The starting design is a 68-residue minibinder directed at an Asp23/Gls24 family envelope stress response protein from Actinomycetota. Every structure and binding outcome described here is a computational prediction, not a measurement.

Target sequence: MVSLKGRKIERGGIIVVTKKKATFIEEKGVRVEIAESVIAATAIENISDIPGIAGFRDGKIDKVVGRLARGKPTKSVIVTPKEKELVDVDLYLVVQPRVSIPKISNSVKKLIKENIQTLTKVNVDNTIIHVSGIDISKS

Starting binder sequence: SARELFDGADYAILITVDSPEEIEEAIEQYGDMLIRLFRLFKGEPPLHVYISSKDGETYELEAEEDDQ

The binder pairs with the target backbone along two edges. Its first strand hydrogen-bonds to target R31, E33 and A35, while its third strand and the flanking loops follow the target's N-terminal stretch from M1 to I9. The binder's second helix lays mostly nonpolar side chains against target L4, V30, V38 and L119, and its first helix reaches target I9, K20 and E33. Each variant is compared with the baseline, the best design up to that point, and all substitutions are in the binder.

## Variant 1: E64T

Carrying E64T, the binder is predicted to bind about as well as the baseline. E64, on the third strand, forms a backbone hydrogen bond with target S3 and a salt bridge with target K5. Threonine keeps only a packing contact with K5, and the salt bridge from binder E62 to target R7 also lapses. These charge pairs appear dispensable, and the baseline stands.

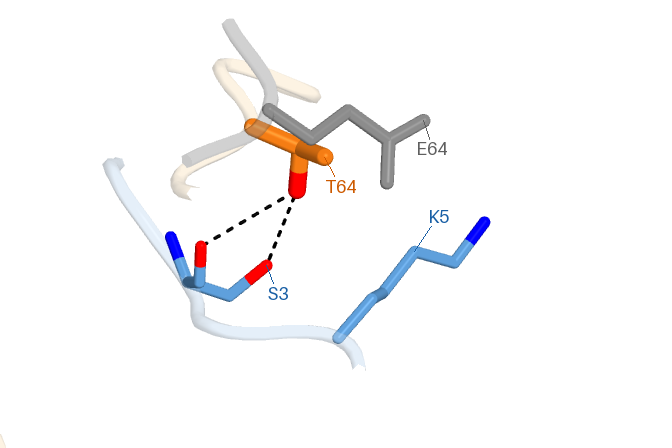
E64T beside target S3 and K5, with the old side chain in gray, the new one in orange and target residues in blue. In every panel, a dashed line is a polar contact in that particular model; the text follows the consensus of the predictions, so the two can differ.

## Variant 2: E64D

For the E64D variant, the modelled interface binds essentially no differently. Aspartate retains the negative charge, the backbone bond to target S3 and the contact with target K5, but the shorter side chain makes no salt bridge. Again that pairing seems to contribute little, and E64 stays.

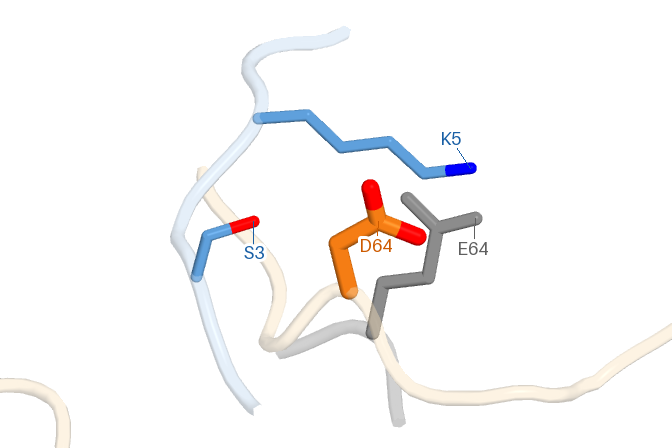
E64D with target S3 and K5.

## Variant 3: Y11N

Y11N pushes predicted binding upward. At the start of the first strand, tyrosine lies against target S37, V38, A41 and A69 and hydrogen-bonds to the backbone of L68 and A69. Asparagine keeps the V38 contact and the A69 bond and adds a hydrogen bond to S37. A compact amide may fit among these polar groups more easily than a bulky ring. This variant becomes the baseline.

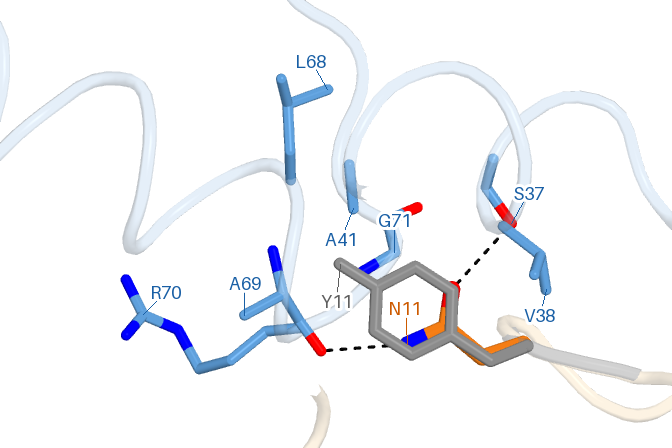
Y11N among target S37, V38, A41, L68 and A69.

## Variant 4: D10I + L14A + L61E + E64T

The combination D10I + L14A + L61E + E64T leaves computed affinity about the same. Binder positions 10 and 14 keep their backbone bonds to target S37 and E33, and the new isoleucine reaches target G71. Position 61 only grazes the target with either side chain. T64 adds hydrogen bonding to target S3 and contact with K5, while binder F6 loses target K20. Gains and losses may cancel, and nothing is carried forward.

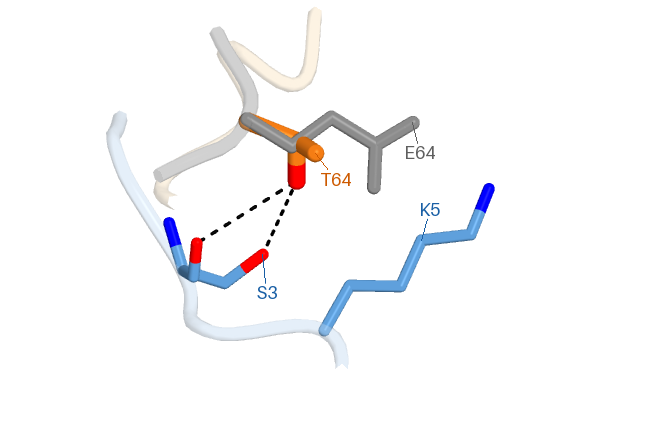
E64T, one of the combined substitutions, with target S3 and K5.

## Variant 5: F38N

Relative to the baseline, F38N makes the predicted interaction neither noticeably stronger nor weaker. F38, on the second helix, rests against target L4, whereas asparagine finds no lasting partner. Binder L34 and I35 also cover L4, which may make the ring redundant. The baseline keeps F38.

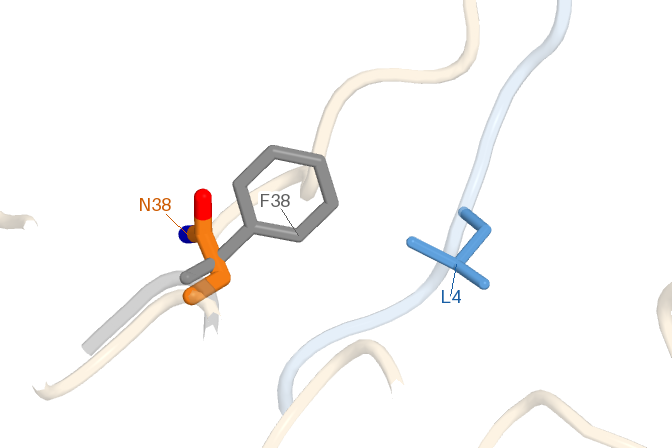
F38N near target L4.

## Variant 6: V17I

V17I is expected to weaken binding. Both side chains meet target V30 from the binder's first strand, and the variant even gains a backbone hydrogen bond from binder Q29 to target K121. The contacts do not explain the decline, though there may be little room for an extra methyl group. Valine stays.

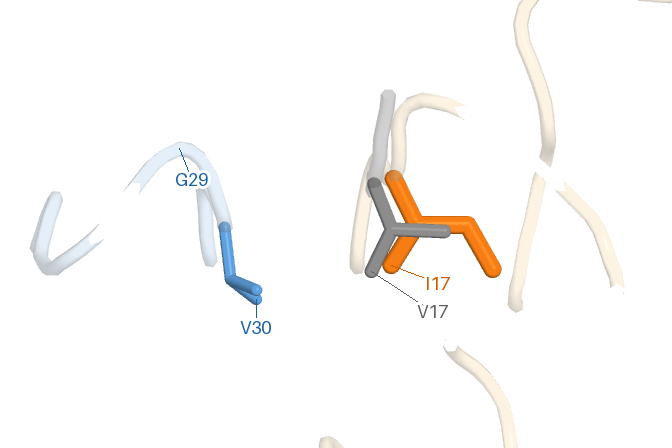
V17I beside target G29 and V30.

## Variant 7: E4D

Carrying E4D, the binder is essentially unchanged in predicted binding. In the baseline, E4 on the first helix leans against target I15; the shorter aspartate only brushes target I14 and V16. An acidic side chain probably gains little from this nonpolar patch in either form. The substitution is not adopted.

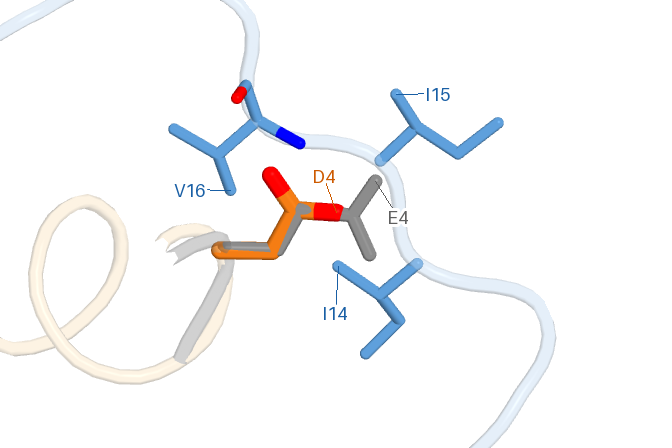
E4D near target I14, I15 and V16.

## Variant 8: D10R + I13Q + R39K + E64L

For the D10R + I13Q + R39K + E64L variant, the interface is predicted to bind far worse. No reliable binding arrangement emerges, so new contacts cannot be read. In the baseline, D10 and E64 make backbone bonds to target S37 and S3, R39 skims target V2, and I13 sits against target I34. Placing polar glutamine against I34 is a plausible cause, but no single substitution can be blamed. The set is discarded.

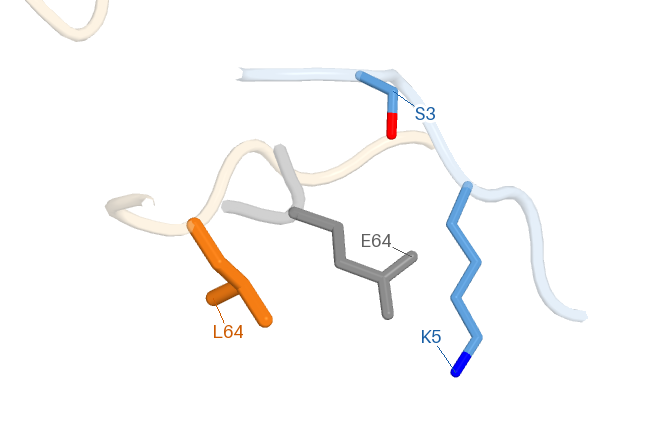
E64L with target S3 and K5, the variant being laid onto the earlier design's pose.

## Variant 9: I13E

I13E pushes predicted binding sharply downward, and again the binder has no dependable placement. Isoleucine meets target I34 in the middle of the paired strands, and glutamate would force a charge into that nonpolar contact. This substitution alone is enough to unsettle the modelled complex, which strengthens the suspicion about I13Q. I13 is retained.

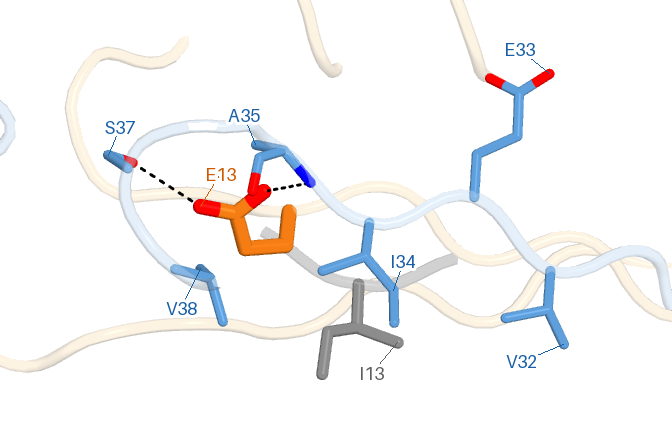
I13E facing the target segment that includes V32, I34 and V38.

## Variant 10: E44R

The E44R substitution boosts computed affinity for the target. In the loop after the second helix, glutamate lies at the fringe of target R70, and arginine only lightly touches target A41 and E45. Elsewhere, binder D10 gains a backbone bond to target K20, while binder N11, L37 and P45 each give up a contact. No firm new interaction at position 44 explains the gain, though a positive charge near E45 may help. This variant becomes the baseline.

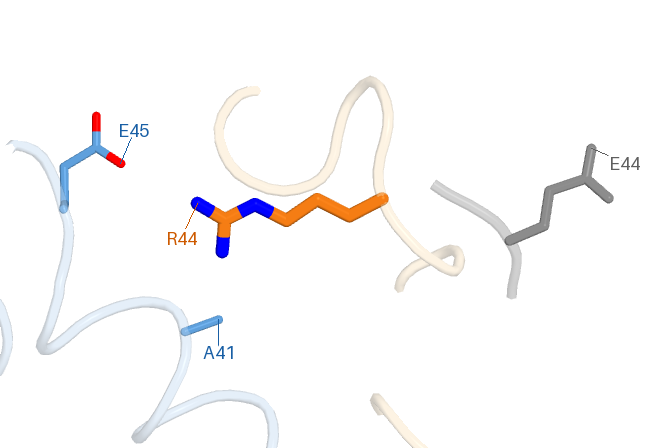
E44R near target A41 and E45, with the old binder laid onto the new pose.

## Variant 11: D10E

Relative to the baseline, D10E makes the modelled interaction no stronger or weaker to speak of. This loop position hydrogen-bonds to target K20 and S37 through the backbone, and glutamate preserves that pattern. Side-chain length seems to matter little here, and D10 remains.

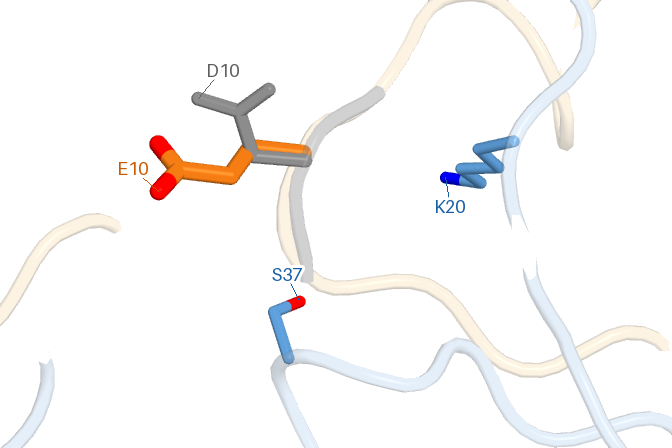
D10E with target K20 and S37.

## Variant 12: A12G

The prediction is that A12G weakens binding. Glycine keeps the first strand's backbone bond with target A35, but binder F6 loses target K20 and binder I27 loses target L4, with some new contacts forming elsewhere. Removing the methyl group may leave a gap or make the strand too flexible to hold its neighbours in place. Alanine stays.

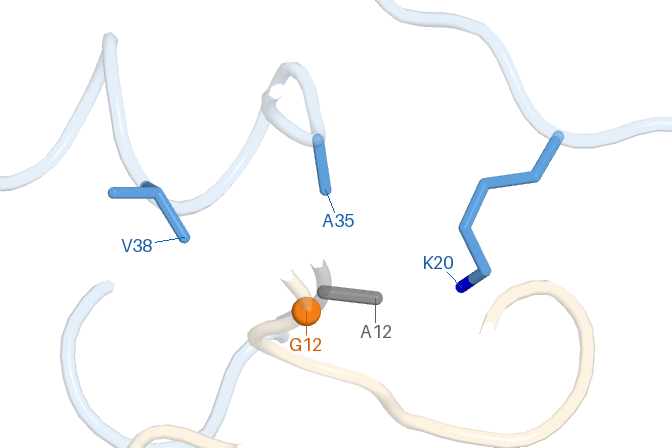
A12G with target K20, A35 and V38.

## Variant 13: M33A

Carrying M33A, the binder is severely impaired in predicted binding. Methionine extends from the second helix to target L119 and T120, whereas alanine hardly reaches L119 and K121. Binder L37 picks up L119, yet neither this nor gains elsewhere compensate. The long, flexible, nonpolar side chain probably fills a space that alanine leaves empty. M33 is kept.

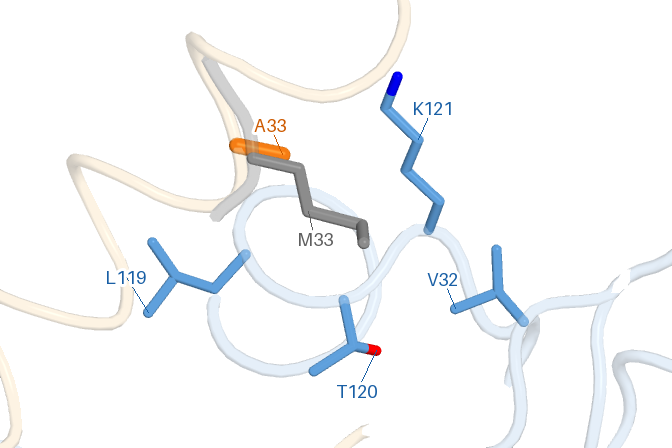
M33A beside target V32, L119, T120 and K121.

## Variant 14: D7L

For the D7L variant, the interface is computed to bind worse. Aspartate, on the first helix, touches target T18. Leucine instead lies against target K20 and makes a backbone bond to it, while binder D10 loses its own bond to K20. Several contacts appear elsewhere, so the cause is unclear, but an acidic residue may better suit the neighbourhood of target K19 and K20. The baseline is unchanged.

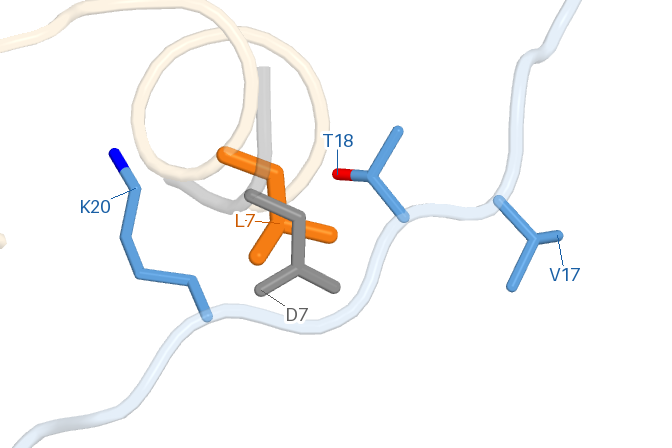
D7L near target V17, T18 and K20.

## Variant 15: D7E + L40F + P45G + T58A

Together, D7E + L40F + P45G + T58A push predicted binding upward. E7 trades target T18 for V17 and K19 and hydrogen-bonds to the K20 backbone. F40, on the second helix, keeps leucine's contacts with target A41, T42 and E45 and extends to L119. A58 retains the backbone bond with target I9 and adds packing against it. G45 only grazes target A69, where proline had no stable partner. Binder D10 also gains a salt bridge to target K72.

Longer reach and fuller nonpolar packing could both contribute, but the credit cannot be divided. All four substitutions enter the baseline.

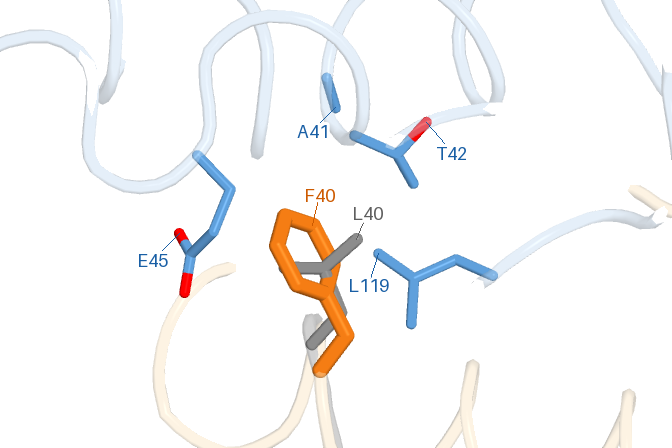
L40F, one of the combined substitutions, with target A41, T42, E45 and L119.

## Variant 16: I15W

The I15W substitution greatly compromises predicted affinity. Tryptophan still meets target V32 from the first strand, but the surroundings shift: binder D18 pairs with target G29, binder Y30 bonds to target E27, and binder I27 leaves target L4. The large ring probably does not fit where isoleucine does, and the added contacts may reflect displacement more than a better fit. Isoleucine stays.

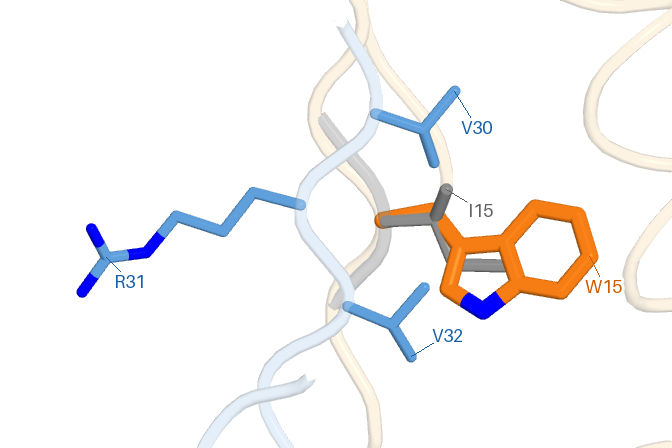
I15W against target V30, R31 and V32.

## Variant 17: L37N

Relative to the baseline, L37N makes the modelled interaction weaker. Leucine on the second helix nestles against target L119; asparagine replaces that contact with a hydrogen bond to the L119 backbone. The bond probably cannot repay both the lost nonpolar packing and the cost of stripping water from an amide. L37 is retained.

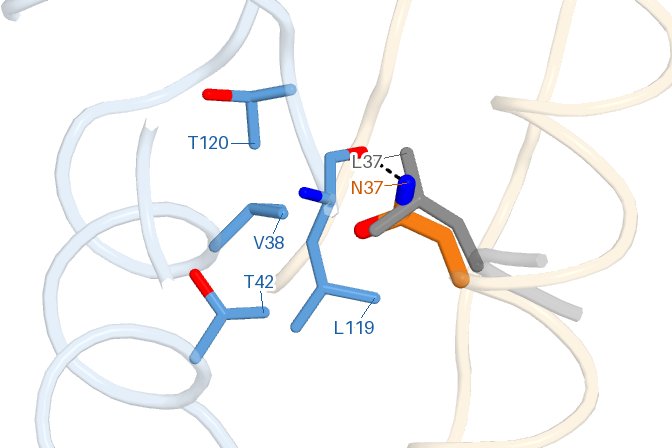
L37N among target V38, T42, L119 and T120.

## Variant 18: E7D + G8A + I35L + R44Y

E7D + G8A + I35L + R44Y is expected to weaken binding. D7 keeps target V17 but loses K19 and the bond to the K20 backbone. Y44 settles against target V65 and A69, giving up the salt bridge that R44 makes with target E45 in this baseline. A8, like glycine, stays at the margin, and L35 keeps target V2 and L4 while adding S3. The lost polar interactions are plausible causes, though neither is tested alone. The set is not adopted.

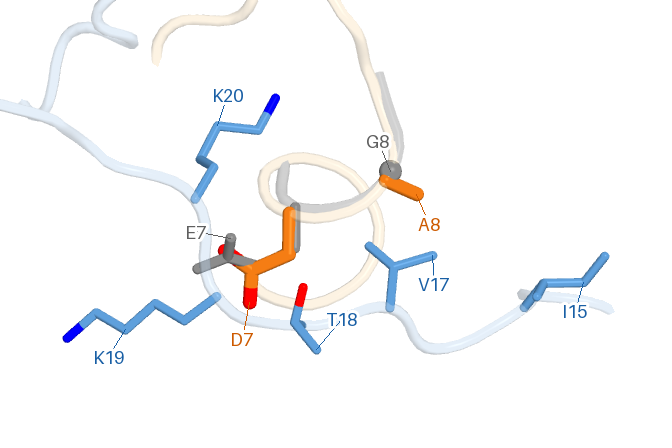
E7D and G8A near target I15, V17, K19 and K20.

## Variant 19: N11Y + D18R + S19K + Q68N

Carrying N11Y + D18R + S19K + Q68N, the binder is strongly impaired in predicted binding. Tyrosine touches target S37, V38 and G71 and bonds to the L68 backbone, but asparagine's hydrogen bonds to S37 and A69 disappear, as does the salt bridge from binder D10 to target K72. R18 moves against target G29, and binder positions 19 and 68 have no persistent contact before or after. The decline agrees with the earlier preference for N11, although the other substitutions may add to it. The baseline stands.

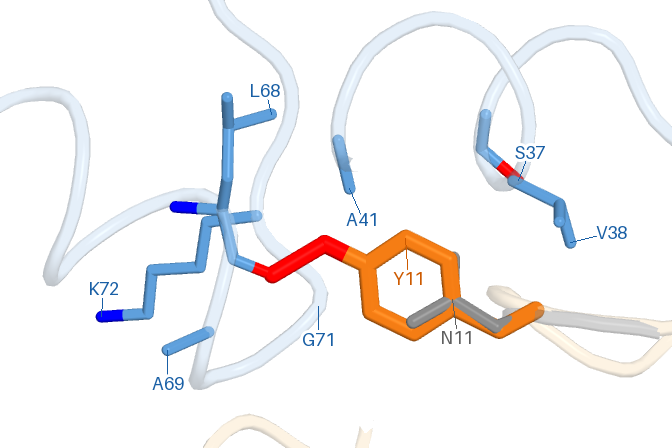
N11Y among target S37, V38, L68, A69, G71 and K72.

## The resulting design

The best design is variant 15, which differs from the start by D7E + Y11N + L40F + E44R + P45G + T58A. It is predicted to bind far better than the starting design, and its interface is modelled with confidence.

Final binder sequence: SARELFEGADNAILITVDSPEEIEEAIEQYGDMLIRLFRFFKGRGPLHVYISSKDGEAYELEAEEDDQ

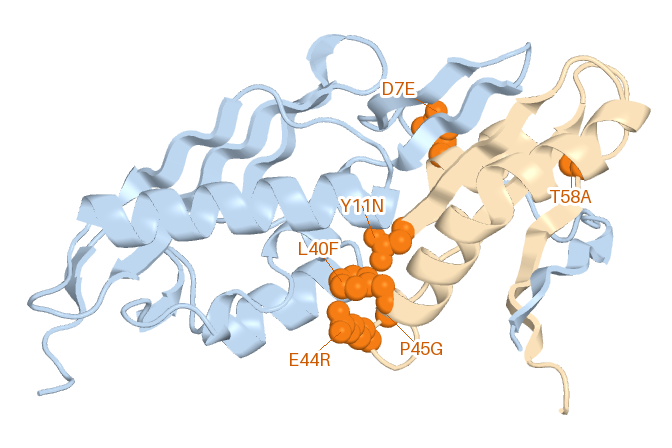
The whole final complex, with the target in pale blue, the binder in pale orange and side chains that differ from the start as orange spheres.

## What the target asks of a binder

The predictions favor a binder that pairs with both target strands and fits nonpolar side chains closely beside them. On the binder's first strand, that means I13, I15 and V17 against target I34, V32 and V30, with alanine in preference to glycine at position 12. On the second helix, it means a long nonpolar residue at 33 and leucine at 37, covering the target around L119 and T120.

Around this core, the models prefer a small hydrogen-bonding residue at binder position 11, next to target S37, and arginine at 44, near target E45. E7, F40, G45 and A58 are supported only as a group. Binder positions 4, 10, 38 and 64 each tolerate at least one replacement, and the salt bridge to target K5 appears optional.

The predictions argue against charge at binder position 13, extra bulk at 15 or 17, shortening 33 to alanine, leucine at 7, and exchanging the packing at 37 for a hydrogen bond. Additional contacts are no guarantee of better predicted binding when the nonpolar core fits less well.